# A helical minibinder against a Streptomyces glyoxalase

The starting design is a 67-residue minibinder that rests its second and third helices on a Streptomyces glyoxalase. Structures and binding effects here all come from prediction, not measurement.

Target sequence: MTARVRGIDHIGLTVPDLEAATRFLVEALGAEVLYDTLPAGQGPVGGPETEQRLGVPPGTRQLAIRMLALPDGPGLELFAYDPPGRTPALPSDLGWQHLALYVDDLDAARDQAVEAGALPLAPPHPLPGPEAGPANRFAYLRTPWGSTLELVTYPDPQPYERETARRRWRPARD

Starting design: SEAEARLAEIEADPGLMDEGFDLMRKLFRYLKAHEGTPEADSPETREARRLFDRAIAWLLRVLEERQ

Predicted structure:
């Protein structure tokens, strides 16, 4: 038995419209709905104890909570609140800056995400420095509600690998 | 062009943001359909690229302004 963390089980996302965000994540990323923890219509859930536990402003209520799964994981846990939160923080604000998603075909994945409604911030760019390789690339996108996503691929060996035996996570091969 | 006129109409009204996303996707589909063809460098395709970039810039500004 140990107290060690094993990995990321899921990432929580607050979205302005649960169904629109679900459609985007399914279409752009191949996510699948697993279940609703709080189905729409069974809430809202709130009150002073809830407000304290979650660290939300007084009067804030949870409207719906939905678990999605990415093809190889981890989970994406969507939340809708009333009142809805402000637009997402800029990348330069303190906090979790972006979600990076590994893809095998960056151009195809980026095209799919844009078709689903993502906003491309710049063309795909080579990964830099310790991550560099001929086909190692990334691209940043904004979701339709303003959150930052990264699509990334690194099929080539990375320079950091010469300095350590530890490796970045990769999806299992099909 | 009809696309430029529609984009100008959308830009004038933040309530038309969904229409902005729809136009952005239509322009994207057009650009992808002509990628790798002789028409990729046509005046029509260059205009579509320009309008696509303009739509993206506008949508990003609208999202930022809602903070």
């Amino acid at each position: 038995m140990t107290a060690r963390v094993r990995g990321i089980d899921h990432i929580g996302l607050t979205v302005p419209d649960l169904e629109a965000a679900t459609r985007f994540l399914v279409e752009a990323l191949g996510a699948e709905v697993l279940y609703d923890t709080l189905p729409a219509g069974q809430g809202p859930v709130g009150g002073p104890e809830t407000e304290q536990r979650l660290g939300v402003p007084p009067g804030t209520r949870q409207l719906a909570i939905r678990m999605l799964a990415l093809p190889d994981g981890p989970g994406l846990e969507l939340f809708a609140y009333d009142p809805p939160g402000r637009t997402p923080a800029l990348p330069s604000d303190l906090g979790w800056q972006h979600l990076a998603l590994y893809v095998d075909d960056l151009d195809a994945a980026r095209d799919q995400a844009v078709e689903a409604g993502a906003l491309p911030l710049a063309p795909p760019h080579p990964l830099p420095g310790p991550e560099a390789g001929p086909a190692n690339r990334f691209a940043y996108l904004r979701t339709p509600w303003g959150s930052t996503l990264e699509l990334v691929t690194y099929p080539d060996p990375q320079p950091y690998e010469r300095e350590t035996a530890r490796r970045r996570w990769r999806p299992a091969r099909d | 062009s009809e696309a430029e006129a529609r984009l100008a109409e959308i830009e004038a009204d933040p309530g038309l943001m969904d229409e902005g996303f729809d136009l952005m996707r239509k322009l994207f589909r057009y650009l992808k359909a002509h990628e790798g063809t002789p028409e990729a460098d046509s005046p029509e395709t260059r205009e579509a690229r320009r309008l696509f970039d303009r739509a993206i810039a506008w949508l990003l500004r609208v999202l930022e302004e809602r903070q």

Binder residues F21, M24, I56, L59 and L60 gather around target L119, and F52 lies on neighbouring P120. Beside this hydrophobic patch, binder R29 and K32 form salt bridges with target E115 and D111. Each candidate is compared with the template, the best design so far. Mutations are always in the binder.

## 1. M24H

M24, on helix 2, packs against target L119. The predicted affinity of M24H comes out about even with the template, which is kept. Histidine still meets L119, suggesting that this spot tolerates a more polar side chain of similar size.

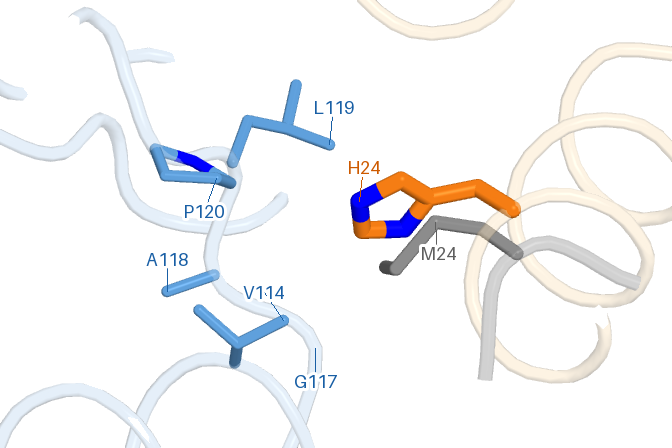
M24H near target G117, L119 and P120, with the old side chain gray, the new one orange and target residues blue. Dashes in these pictures mark polar contacts in a single prediction; some don't hold up in repeat predictions, and the text doesn't count them.

## 2. M17Y

M17, on helix 2, makes no lasting contact with the target. The predicted call on M17Y is much reduced binding, and it is dropped. The model cannot place this candidate reliably. The rigid ring may lack room in these surroundings.

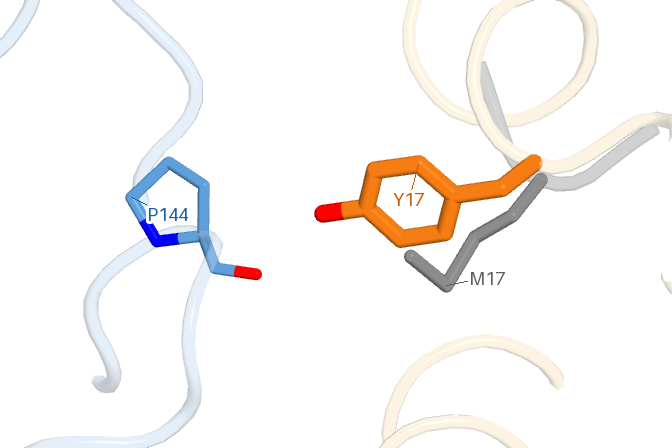
M17Y overlaid on the template's pose, beside target P144.

## 3. F28V

F28, on helix 2, lies against target D111 and V114. According to the model, F28V sharply decreases binding, so phenylalanine stays. No dependable binding arrangement emerges. Valine is probably too short to cover V114, and its branched side chain is less suited to a helix.

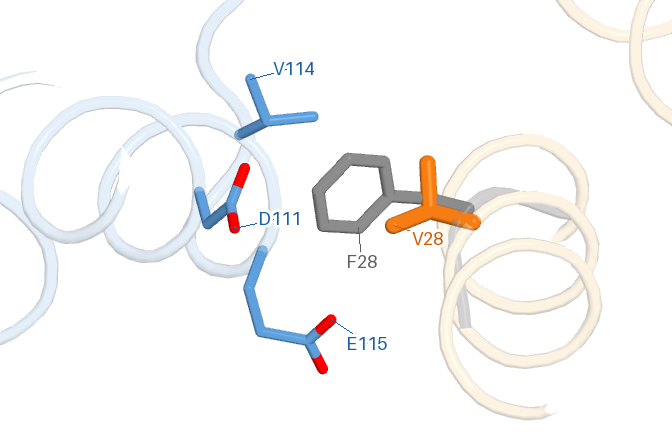
F28V overlaid on the template's pose, with target D111, V114 and E115.

## 4. M17Y and F21I

Both positions are on helix 2, where M17 has no stable target contact and F21 leans on target L119. The pair is predicted to stabilize binding and becomes the template.

Y17 hydrogen-bonds to the backbone of target P144, while I21 only grazes G117 and L119. Binder R25 trades its packing on target E115 for a hydrogen bond to that residue's backbone and contact with G117. Binder L63 moves from target W145 to T87.

Since M17Y alone fares badly, the smaller isoleucine, one helical turn away, may make room for the tyrosine. F21I is not tried alone, so its own contribution is unknown.

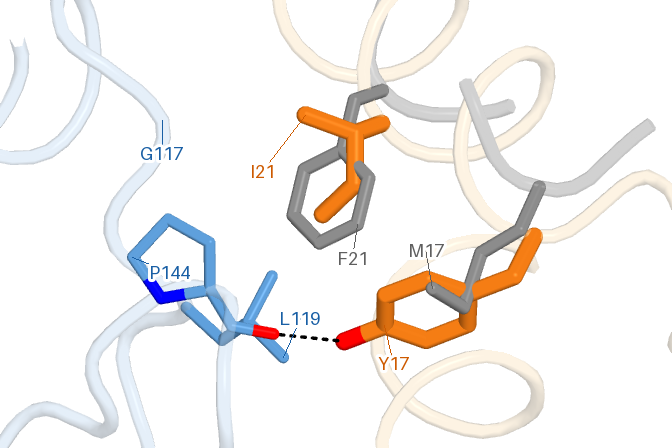
M17Y and F21I with target G117, L119 and P144.

## 5. K32H

K32, on helix 2, packs against target D111 and forms a salt bridge with it. In predicted affinity, K32H falls far behind the template and is discarded. Its placement on the target is uncertain. Histidine is shorter and mostly uncharged, so it probably cannot replace lysine opposite the aspartate.

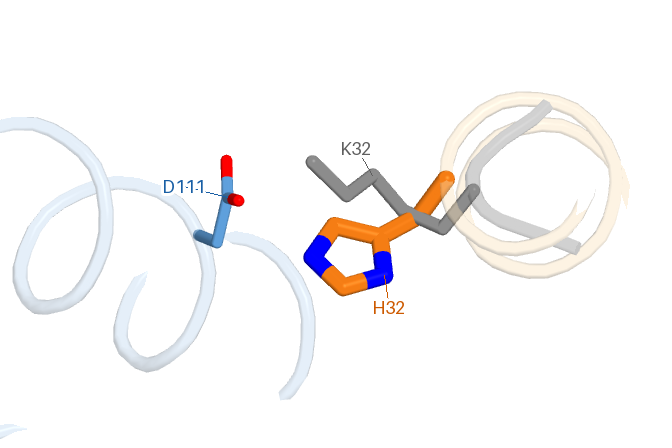
K32H overlaid on the template's pose, with target D111.

## 6. R61Q

R61, on helix 3, has no persistent contact with the target. The prediction for R61Q is enhanced binding, and it joins the template. Q61 also stays clear of the target, although binder Q67 now touches target L90. The contacts do not readily explain the gain.

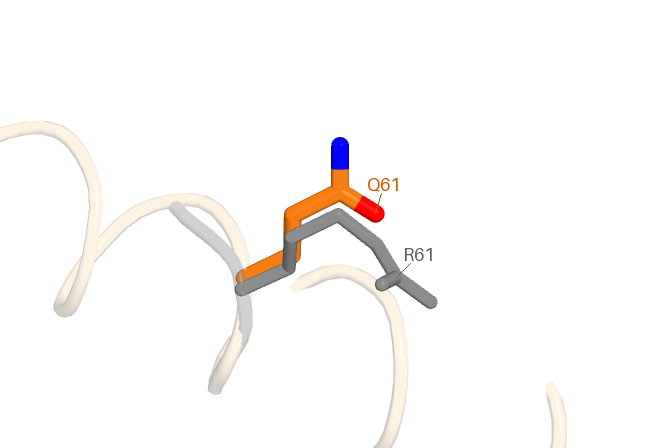
R61Q, with no target residue near enough to draw.

## 7. I56M

I56, on helix 3, sits against target L119 and P120. The model has I56M greatly decreasing binding, so it is not kept. The complex has no well-defined arrangement. Methionine is also hydrophobic, but its longer chain may not fit this close to the target loop.

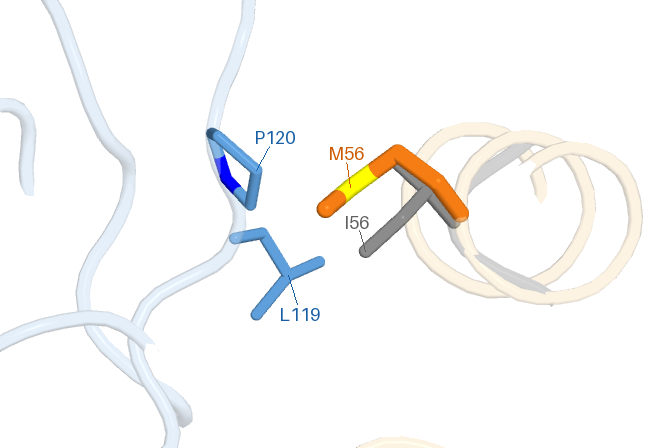
I56M overlaid on the template's pose, with target L119 and P120.

## 8. L59W

L59, on helix 3, packs against target L119. The computed verdict on L59W is strongly destabilizing for binding, and leucine stays. The model finds no trustworthy fit, plausibly because the large indole crowds the side chains around L119.

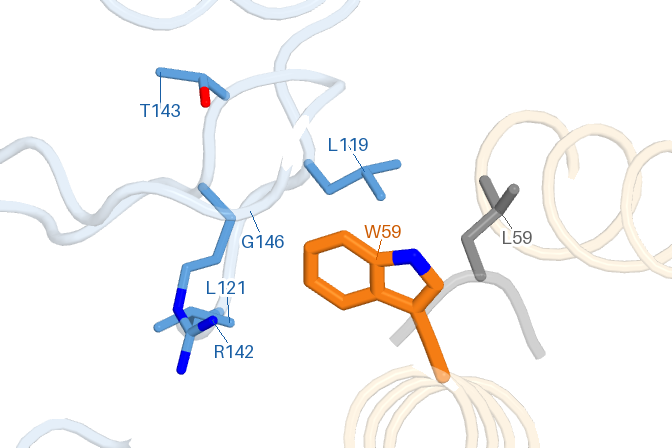
L59W with target L119, L121, R142, T143 and G146.

## 9. I21F and L59A

I21 brushes target G117, L119 and P144, while L59 rests on L119. The pair's predicted affinity comes out far below the template's, and neither mutation is kept.

A59 still contacts L119 and F21 skims it. Binder M24 shifts from target G117 to L119 and P120, and F28 also reaches P120. Binder Y17 and R25 lose their hydrogen bonds to the target backbone. This fits the idea that F21 and Y17 get in each other's way, but the loss of leucine's bulk could also be responsible.

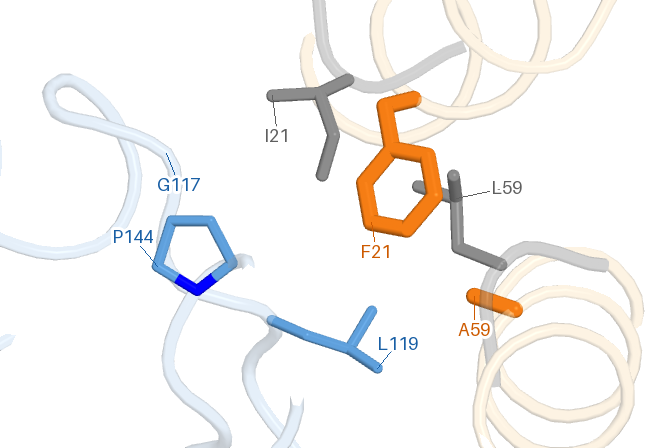
I21F and L59A with target G117, L119 and P144.

## 10. I56V

I56 contacts target L119 and P120 in the template. The predicted call on I56V is stronger binding, and it is carried forward. Valine keeps the P120 contact and gives up L119. Together with the poor result for methionine, this suggests a tight space where a shorter side chain lets the helix settle.

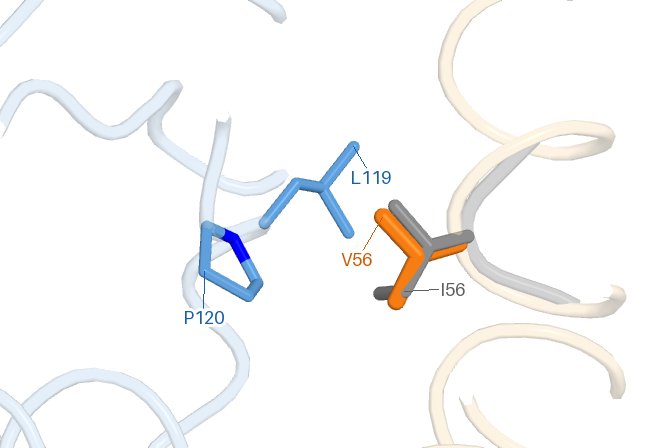
I56V with target L119 and P120.

## 11. R29N and L63N

R29, on helix 2, now only brushes target E115, and L63, on helix 3, packs against T87 and G146. According to the model, the pair markedly decreases binding, so the template stands.

N29 has no stable target contact, and N63 merely skims P144, W145 and G146. Binder R25 loses a salt bridge to target E27, and Q67 leaves target A89. Lost hydrophobic packing, lost charge or asparagine's weak helix preference could each matter, and the two mutations cannot be separated.

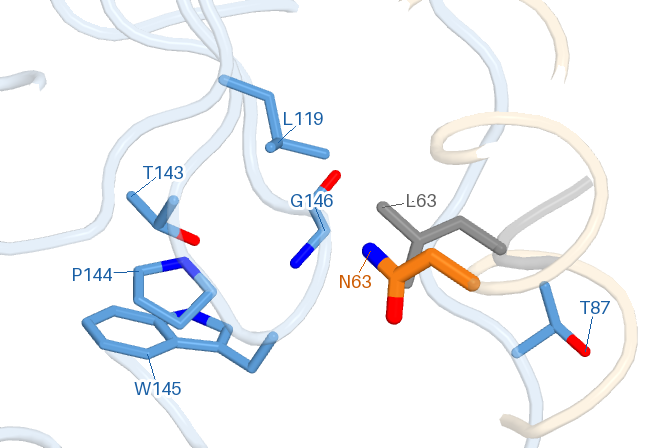
L63N with target T87, P144, W145 and G146.

## 12. R25N

R25, on helix 2, forms a salt bridge with target E27, hydrogen-bonds to the E115 backbone and lies along A116 and G117. R25N is predicted to be highly destabilizing for binding and is dropped. Asparagine makes only glancing contact with V114, E115 and G117. It probably lacks both the reach and the charge to take over from arginine.

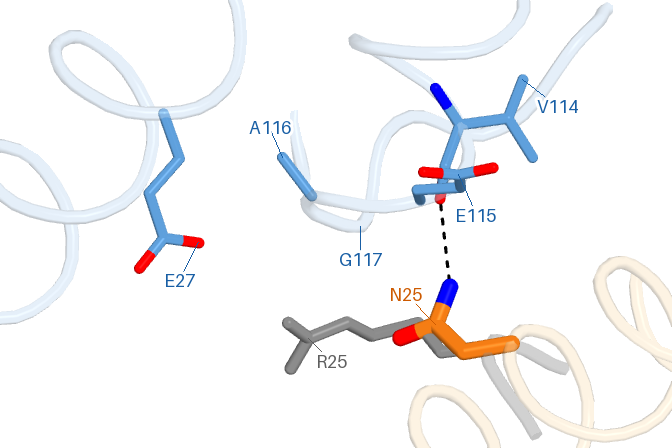
R25N with target E27, E115, A116 and G117.

## 13. Q67H

Q67, the binder's C-terminal residue, touches target A89. The predicted affinity of Q67H is roughly level with the template, which stays. Histidine packs against A89, L90 and D93 and hydrogen-bonds to D93. These extra contacts bring no clear gain, perhaps because a chain end is mobile and exposed to water.

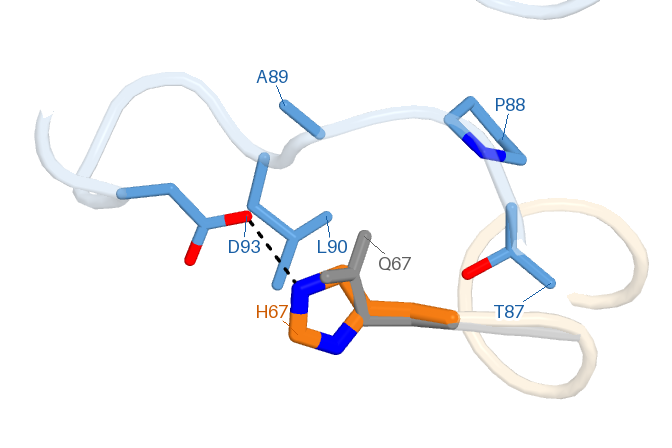
Q67H with target A89, L90 and D93.

## 14. R66A

R66, at the end of helix 3, rests on target T87. The prediction is that R66A does little to binding, and it is not adopted. Alanine only grazes T87, while binder R25 gains packing against target E115. The arginine's contact at this edge appears dispensable.

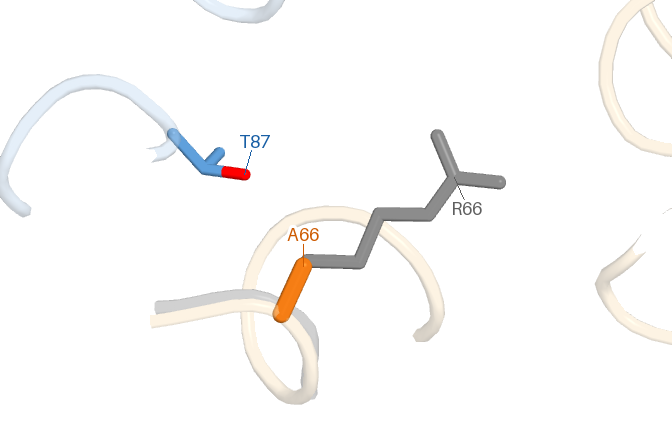
R66A beside target T87.

## 15. R66Q

The same arginine, lying against target T87, becomes glutamine. According to the model, R66Q leaves binding essentially unaffected, and the template is unchanged. As with alanine, contact with T87 becomes faint and binder R25 packs against target E115. Neither length nor charge seems important here.

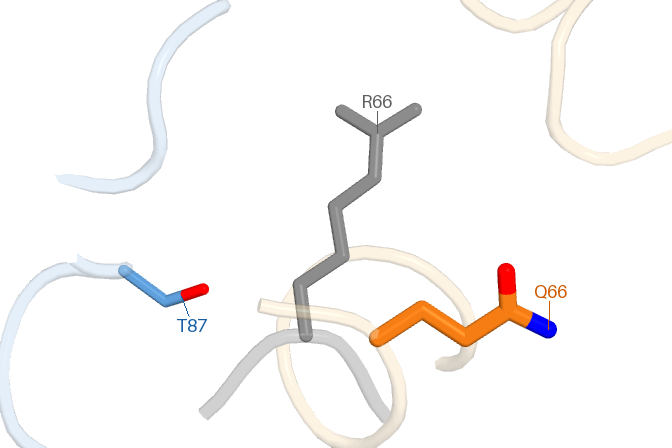
R66Q beside target T87.

## 16. F52Y

F52, on helix 3, packs against target V114 and P120. The computed verdict on F52Y is severely destabilizing for binding, so phenylalanine stays. The model cannot settle on how this candidate binds. The added hydroxyl may be crowded, or buried without a hydrogen-bond partner.

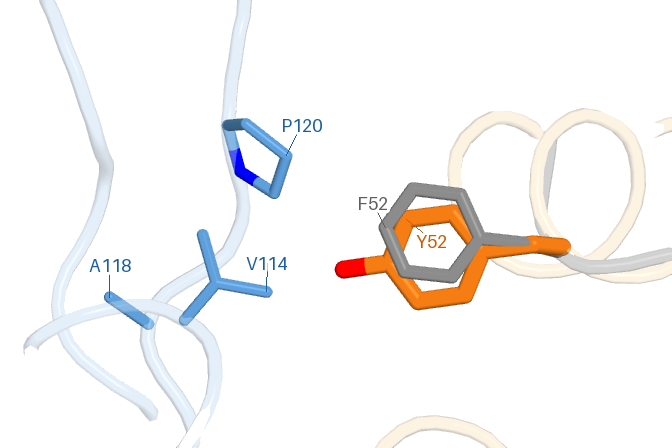
F52Y overlaid on the template's pose, with target V114, A118 and P120.

## The best design

The best design is candidate 10, which carries M17Y, F21I, I56V and R61Q. It is predicted to bind far better than the starting design, with a confidently modelled interface.

Final sequence: SEAEARLAEIEADPGLYDEGIDLMRKLFRYLKAHEGTPEADSPETREARRLFDRAVAWLLQVLEERQ

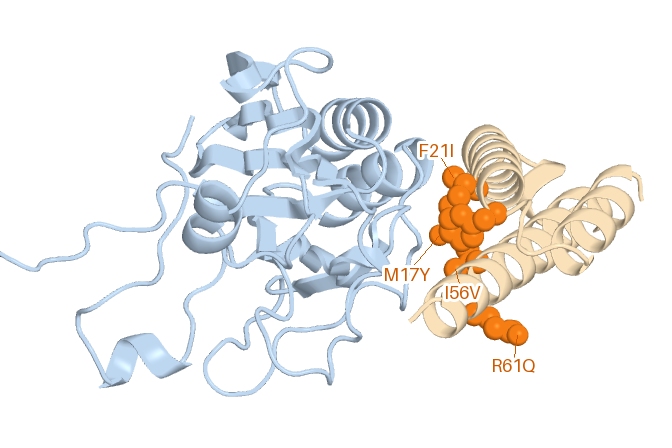
The final complex, with the target pale blue, the binder pale orange and side chains that differ from the start as orange spheres.

## What this target wants

The predictions favor closely fitted hydrophobic side chains over target V114, L119 and P120. On the binder, that means phenylalanine at 28 and 52, a compact valine at 56 and leucine at 59. Binder L60 and L63 extend the packing toward target L121 and T87, although neither is tested alone.

Around this patch, they favor long, positively charged side chains: binder R25 for target E27 and the E115 backbone, and binder K32 for target D111. Binder E35 also lies near the like-charged D111, with an untested effect. Tyrosine at binder position 17 reaches the backbone of target P144, but is favored only alongside isoleucine at 21. Glutamine is preferred to arginine at 61 for unclear reasons, while binder positions 24, 66 and 67 tolerate the substitutions tried.

The predictions argue against extra length or bulk at binder positions 56 and 59, a hydroxyl on the ring at 52, a small side chain at 28, and shorter, uncharged replacements at 25 and 32.